Point mutations in a minibinder designed against a CRP-like cAMP-binding protein

The target was a CRP-like cAMP-binding protein from Salinibacter ruber.

Target sequence: MTERLARYLVEQVPTVLDNPPTVLTVELDIPKSVLAAELGTVPETLSRALRTLQDKDLIRTEDADIVLTDVRGLRHLVDSA

Starting binder sequence: SSNLSPERRAELAAQMREVFVEMRREWLRRYYGKTEEELEESDRENEREGAFDADLAPVYLWIFPDLNEELFERFKRIYERYRQ

This is the structural model for those sequences.
């Protein structure tokens, strides 16, 4: 699940950017309660995946948004899965 | 240090777990169309597997504000006591 969440977040990065910023705020286009269903999981599993990425300093949650605090780290995690 | 005895902390975690179970049932009903029987089985599996983690409460609060305002506020009040 952690890798699937990371892939979803990386897919939200604008493709027009060849060198995306290290830190990027992603505005979710779906309600947060829908995110678990969108990823084919349940809230408690999504919660653990979110915590794992936060503990790795790859993301931070803010109000309605997710801040990617290390876009390259997220891409590396996705590519090494 | 904490204002909470281990017994009080466990009591507050149990209260949060009860509210979390209700939020989880509402979520499963809404997004997976679970029947009452399926919800009861899901509750038993959640209890056996220990899926609720009181230390994830900030993440639960981030996920759930759209589902049920009363349950959210009740969970939040218990969490504020728990985090002391």
């Amino acid at each position: 699940m952690t890798e699937r969440l990371a892939r979803y977040l990386v897919e939200q990065v604008p493709t027009v950017l060849d060198n995306p910023p290290t830190v990027l705020t992603v505005e979710l286009d779906i309600p947060k309660s829908v995110l678990a269903a969108e990823l084919g999981t349940v809230p408690e599993t999504l919660s653990r995946a979110l915590r794992t990425l936060q503990d790795k300093d790859l993301i931070r949650t803010e109000d309605a948004d997710i801040v990617l605090t290390d876009v390259r780290g997220l891409r590396h995690l996705v590519d090494s899965a | 240090s904490s204002n909470l005895s281990p017994e009080r902390r466990a009591e507050l975690a149990a209260q949060m777990r009860e509210v979390f179970v209700e939020m989880r049932r509402e979520w499963l009903r809404r997004y997976y169309g679970k029947t009452e029987e399926e919800l009861e089985e899901s509750d038993r599996e959640n209890e056996r597997e220990g899926a609720f983690d009181a230390d994830l409460a900030p993440v639960y609060l981030w996920i759930f504000p759209d589902l049920n305002e009363e349950l959210f506020e009740r969970f939040k009040r218990i969490y504020e006591r728990y985090r002391q």

All structures and binding effects described here were computed rather than measured.

In the first mutant, tyrosine in place of the binder's Phe20 moved predicted binding neither up nor down. Phe20, in the first helix, had only grazed the target's Glu44. Tyrosine packed against that glutamate and hydrogen-bonded to it, but the added contact brought no evident benefit, and the starting design was retained.

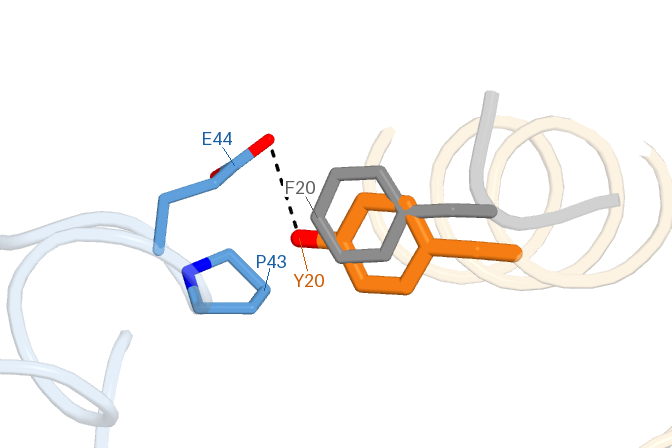
Tyrosine in place of Phe20 near the target's Pro43 and Glu44, with the old side chain gray, the new one orange and target residues blue. Here and below, any dashes link polar atoms that lie close in one sampled model; the text goes by what most predictions agree on, which may be fewer bonds.

For this binder, methionine in place of Leu28 was predicted to be neutral. This first-helix leucine made only marginal contact with the target's Val42, and methionine made no lasting contact at all. Exchanging flexible and branched hydrophobic side chains at the fringe of the interface seemed to matter little, and the mutation was set aside.

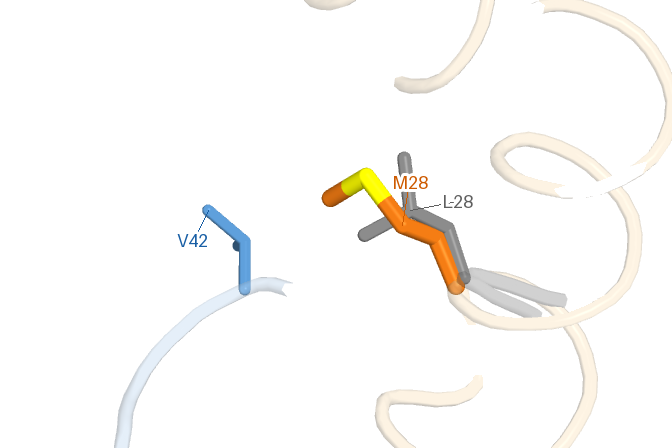
Methionine in place of the binder's Leu28, with the target's Val42.

With alanine in place of Val59, in the binder's third helix, predicted binding held steady. Valine had rested against the target's Ser47 and Leu50, whereas the smaller alanine reached only Ser47. The hydrophobic contact with Leu50 therefore appeared dispensable at this position. Valine was kept.

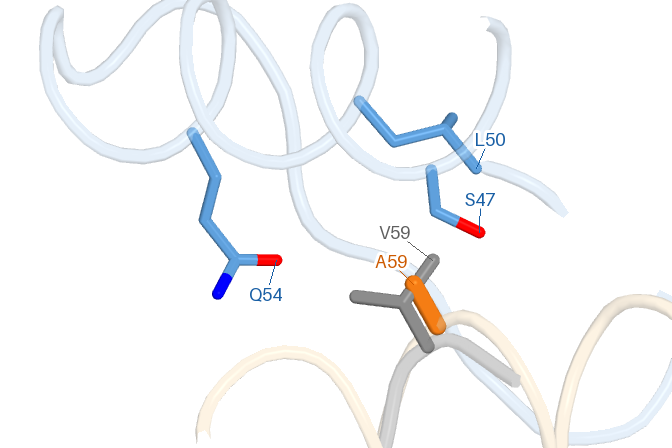
Alanine in place of Val59, with the target's Ser47, Leu50 and Gln54.

Isoleucine in place of the binder's Phe20 was predicted to reduce binding, and it was rejected. The mutant could not be placed reliably on the target, so its contacts offered no explanation. Since tyrosine had been tolerated, the position may prefer an aromatic ring to a side chain that branches close to the helix backbone.

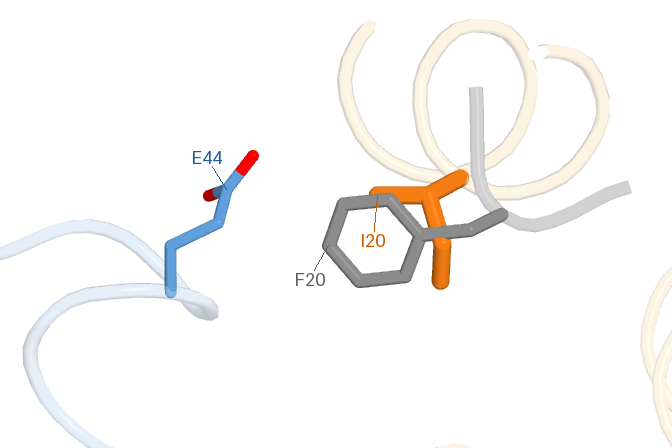
Isoleucine in place of Phe20, with the target's Glu44.

Tyrosine in place of Phe64 pushed predicted binding downward and was not kept. This phenylalanine in the binder's third helix had packed against the target's Pro43. An added hydroxyl might be hard to accommodate in that nonpolar contact, although the mutant's position on the target was too uncertain to check this.

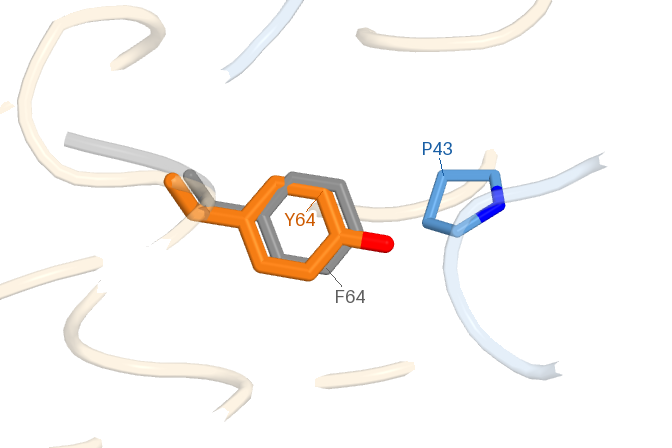
Tyrosine in place of Phe64, with the target's Pro43.

Arginine in place of the binder's Leu28 hindered binding in the prediction and was also discarded. Again, no dependable model of the complex emerged. Leucine and methionine had performed alike with little target contact, which suggested that a charge was unwelcome here, either near the target's Val42 or within the binder's own fold.

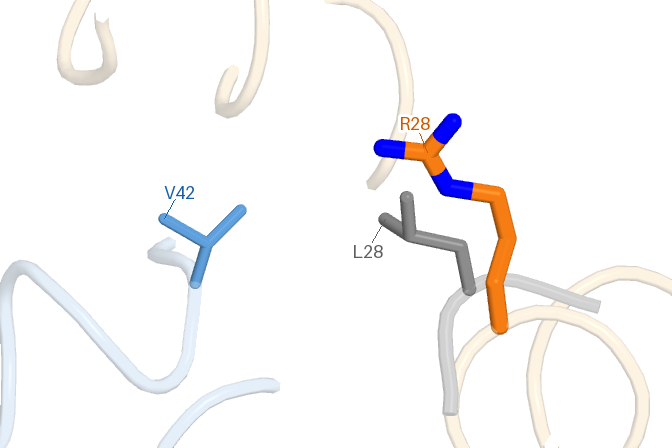
Arginine in place of the binder's Leu28, with the target's Val42.

With leucine in place of Asn46, in the binder's second helix, predicted binding improved greatly. Asparagine had hydrogen-bonded to the target's Glu44. Leucine packed against that residue instead, and the binder's Phe20 now did so too. Glutamate has a nonpolar stem beneath its charged tip, and covering it may have been worth more than a hydrogen bond that competed with water. This mutant became the best design so far.

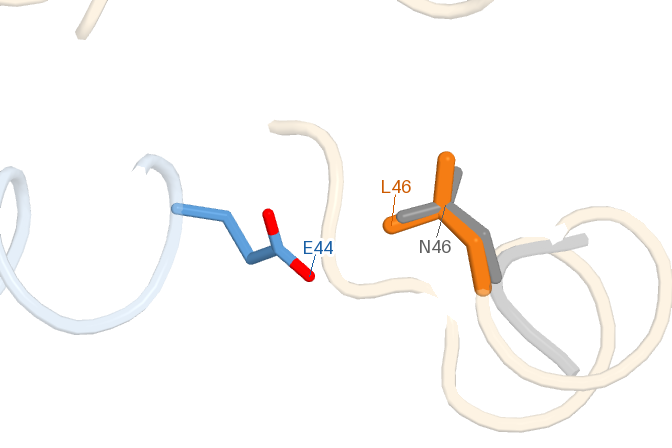
Leucine in place of Asn46, with the target's Glu44.

On that background, asparagine in place of Val59 was predicted to enhance binding. Asparagine preserved the packing against the target's Ser47 and Leu50 while adding hydrogen bonds to the Ser47 backbone and to Gln54. Neighboring contacts also shifted, with the binder's Trp62 reaching the target's Leu35. An amide can form bonds that neither valine nor alanine offers, which plausibly explained the gain. Asn59 was carried forward with Leu46.

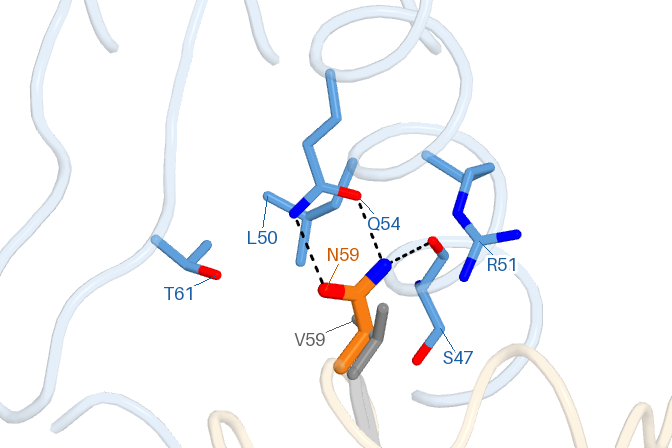
Asparagine in place of Val59, with the target's Ser47, Leu50, Arg51, Gln54 and Thr61.

Isoleucine in place of Arg24 drove predicted binding sharply downward. From the binder's first helix, arginine had both lain against the target's Glu44 and formed a salt bridge with it. Isoleucine did neither and touched Pro43 instead, while the binder's Tyr32 lost its hydrogen bond to the backbone of the target's Thr41. Loss of the charge pair was a likely cause, and arginine was retained.

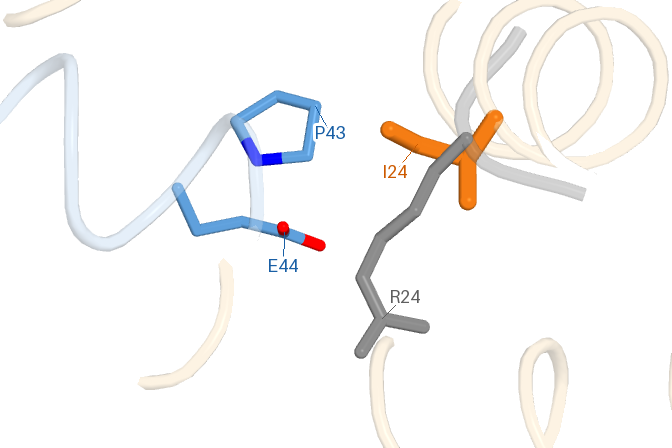
Isoleucine in place of Arg24, with the target's Pro43 and Glu44.

Arginine in place of the binder's Leu46 severely hindered predicted binding. Although its charge was opposite to that of the target's Glu44, it scarcely reached that residue, and the packing supplied by leucine was lost. The result supported a preference for nonpolar surface here, perhaps because Arg24 already paired with the charge. Leucine stayed.

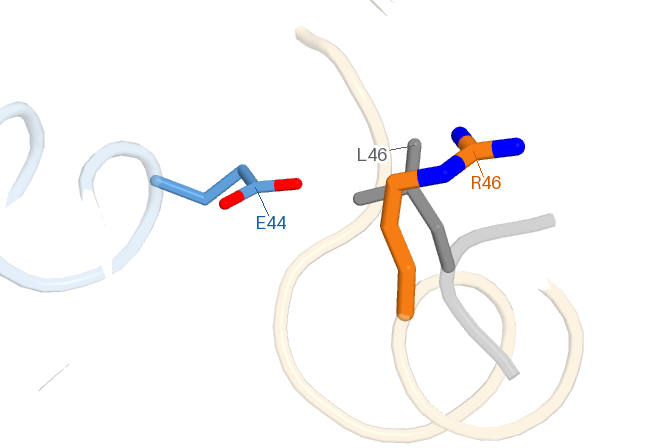
Arginine in place of the binder's Leu46, with the target's Glu44.

With glutamine in place of Arg24, predicted binding deteriorated, and the mutation was dropped. Glutamine hydrogen-bonded to the backbone of the target's Glu44, but the salt bridge was gone and the binder's Leu46 no longer packed on that glutamate. A neutral polar group appeared to be only a partial substitute for arginine.

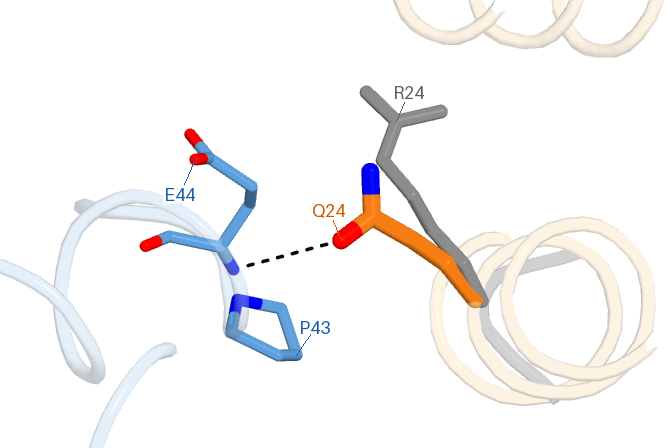
Glutamine in place of Arg24, with the target's Pro43 and Glu44.

Glutamate in place of Pro65, at the end of the binder's third helix, was predicted to enhance binding. Proline had packed against the target's Lys32, and glutamate formed a salt bridge with it. The binder's Trp27, Trp62 and Ile63 also recovered contacts lost when Asn59 was introduced. The gain could have come from the new side-chain interaction or from freeing the backbone of proline's constraint. Glu65 joined Leu46 and Asn59 in the best design so far.

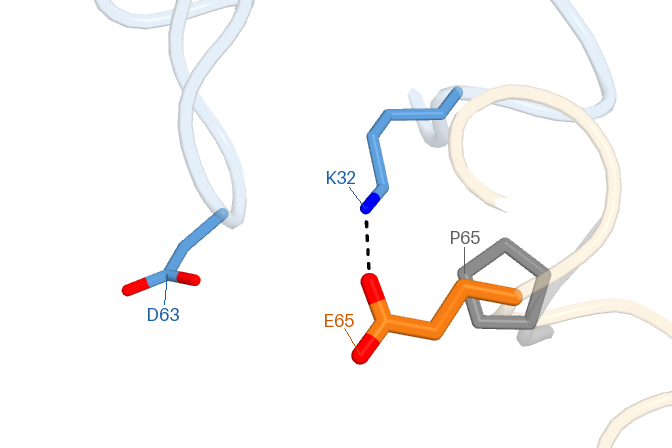
Glutamate in place of Pro65, with the target's Lys32 and Asp63.

Phenylalanine in place of the binder's Leu46 left predicted binding essentially where it was. The ring packed against the target's Glu44 as leucine had, although the binder's Ala51 lost its contacts with Glu44 and Arg48. Either hydrophobic side chain seemed adequate, and leucine was kept.

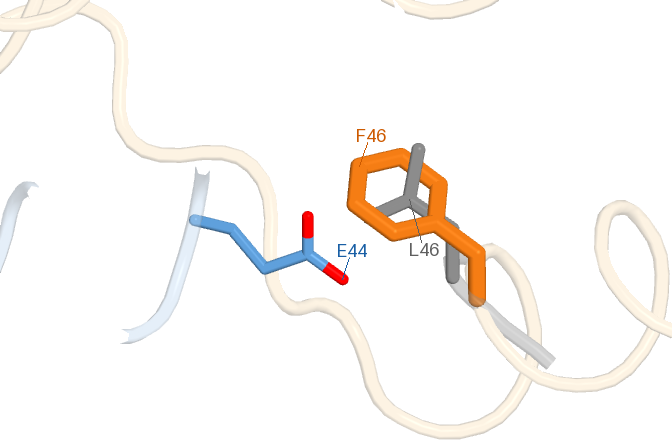
Phenylalanine in place of the binder's Leu46, with the target's Glu44.

For this binder, phenylalanine in place of Pro58 was predicted to be highly detrimental and was rejected. The proline, in the third helix, had merely brushed the target's Arg51, and phenylalanine found no stable partner. New contacts appeared elsewhere, including a salt bridge from the binder's Asp53 to Arg51, but Trp27 lost its hold on the target's Ser33 and Ala36. These distant changes suggested that proline helped set the binder's shape or orientation.

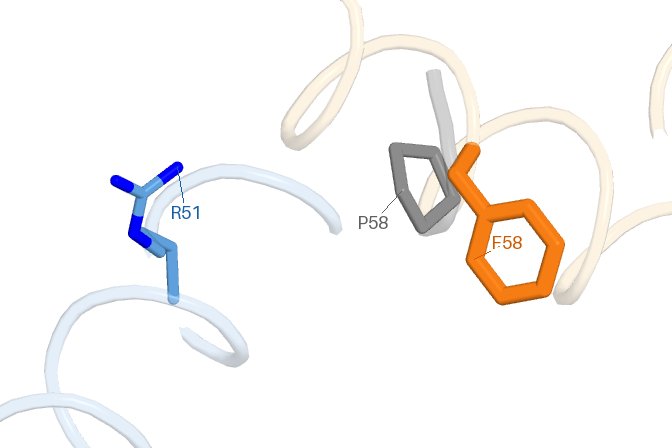
Phenylalanine in place of Pro58, with the target's Arg51.

With glutamate in place of Arg44, in the binder's second helix, predicted binding held steady. Neither side chain made sustained contact with the target, which probably explained why even a charge reversal was tolerated. The mutation was not adopted.

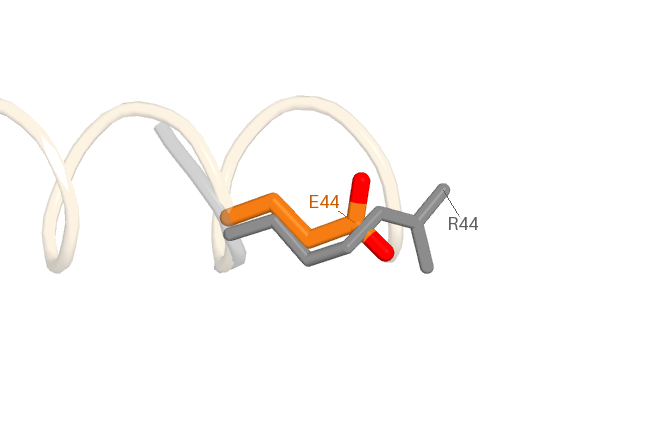
Glutamate in place of the binder's Arg44, with no target residue close enough to be drawn.

Tryptophan in place of the binder's Glu65 had no clear predicted effect on binding. It exchanged the salt bridge for packing against the target's Lys32, Asp63 and Ala64, while the binder's Trp62 lost hydrogen bonds to Lys32 and Asp63. The salt bridge was thus not essential: broader packing may have compensated, or the earlier gain may have owed much to removing proline. Glutamate remained.

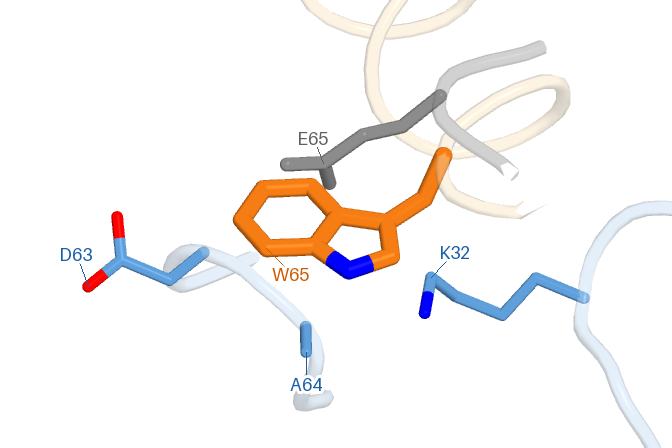
Tryptophan in place of Glu65, with the target's Lys32, Asp63 and Ala64.

Proline in place of Asp55 pushed predicted binding steeply downward and was discarded. In the binder's third helix, Asp55 had hydrogen-bonded through its backbone to the target's Arg51. Proline restricts the backbone and lacks an amide hydrogen, so it may have distorted this segment, but no reliable arrangement of the complex was available to confirm that.

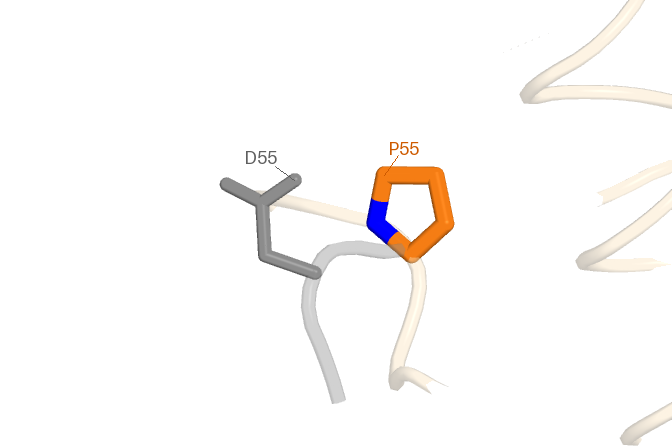
Proline in place of Asp55, overlaid on the earlier design's pose, with no target residue close enough to be drawn.

Threonine in place of Arg24 greatly hindered predicted binding and was not kept. The short side chain made no persistent target contact, and the binder's Ala51 also lost its packing against the target's Glu44. Together with the isoleucine and glutamine results, this pointed to a need for both reach and positive charge.

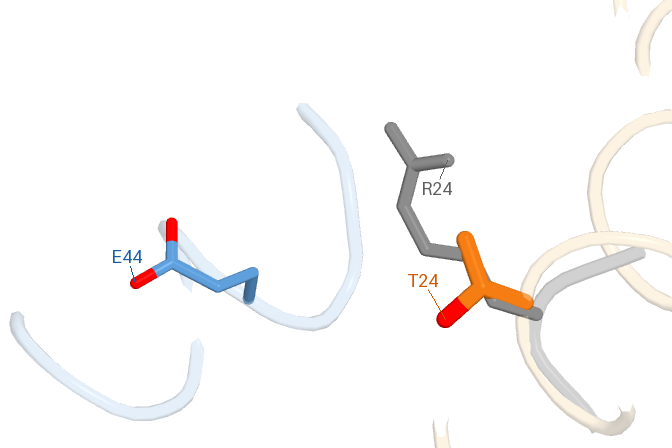
Threonine in place of Arg24, with the target's Glu44.

With glutamate in place of Leu56, predicted binding was about unchanged. Leucine, in the binder's third helix, had packed against the target's Ser47, Arg48 and Arg51. Glutamate still lay against Arg51, added a salt bridge to it and hydrogen-bonded to Ser47, but no longer packed on Ser47 or Arg48. The polar gains apparently balanced the losses, and leucine was retained.

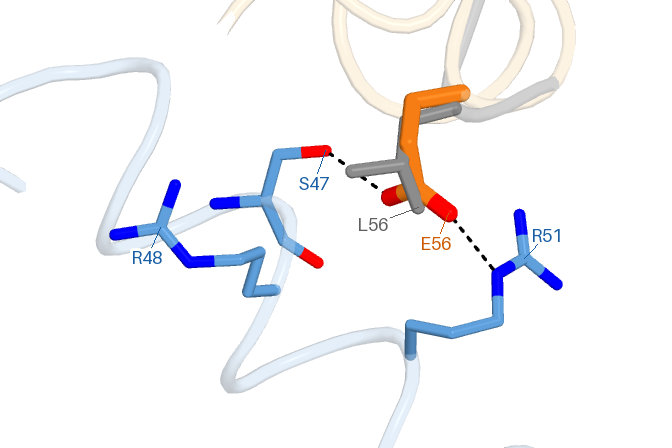
Glutamate in place of Leu56, with the target's Ser47, Arg48 and Arg51.

The best design overall carried leucine in place of Asn46, asparagine in place of Val59 and glutamate in place of Pro65. It was predicted to bind far better than the starting design, and its interface was modelled with confidence.

Final binder sequence: SSNLSPERRAELAAQMREVFVEMRREWLRRYYGKTEEELEESDRELEREGAFDADLAPNYLWIFEDLNEELFERFKRIYERYRQ

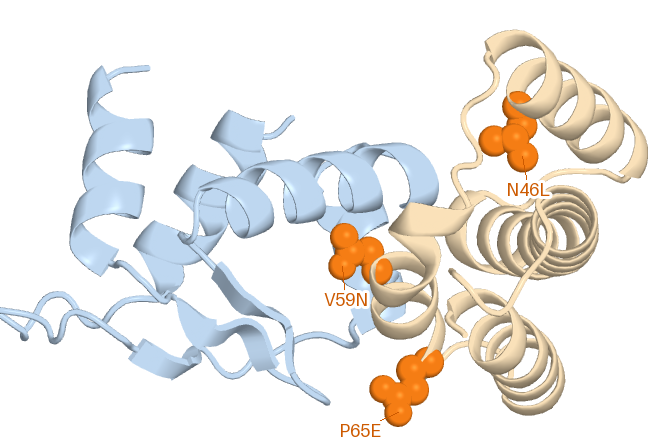
The whole final complex, with the target pale blue, the binder pale orange and side chains that differ from the start shown as orange spheres.

Overall, the predictions favored a binder that met the target's Glu44 with both charge and nonpolar surface: arginine at binder position 24, leucine or phenylalanine at 46, and an aromatic ring at 20. They also favored asparagine at 59, bonding to the target's Ser47 and Gln54, and glutamate or tryptophan at 65, beside the target's Lys32. Position 56 accepted leucine or glutamate against the target's Arg51.

Much of the remaining modelled interface rested on large hydrophobic side chains. The binder's Trp27 covered the target's Ser33, Ala36, Ala37, Val42 and Pro43, while Trp62 and Ile63 lay against a patch that included Leu50 and formed hydrogen bonds with Lys32 and Ser33, respectively. These three were never mutated, so their importance was inferred from contacts alone.

The predictions argued against shorter, uncharged residues at binder position 24, arginine at 28 or 46, isoleucine at 20 and tyrosine for Phe64. They also disfavored introducing proline at 55 or exchanging Pro58 for phenylalanine, probably because the third helix had to keep its shape against the target.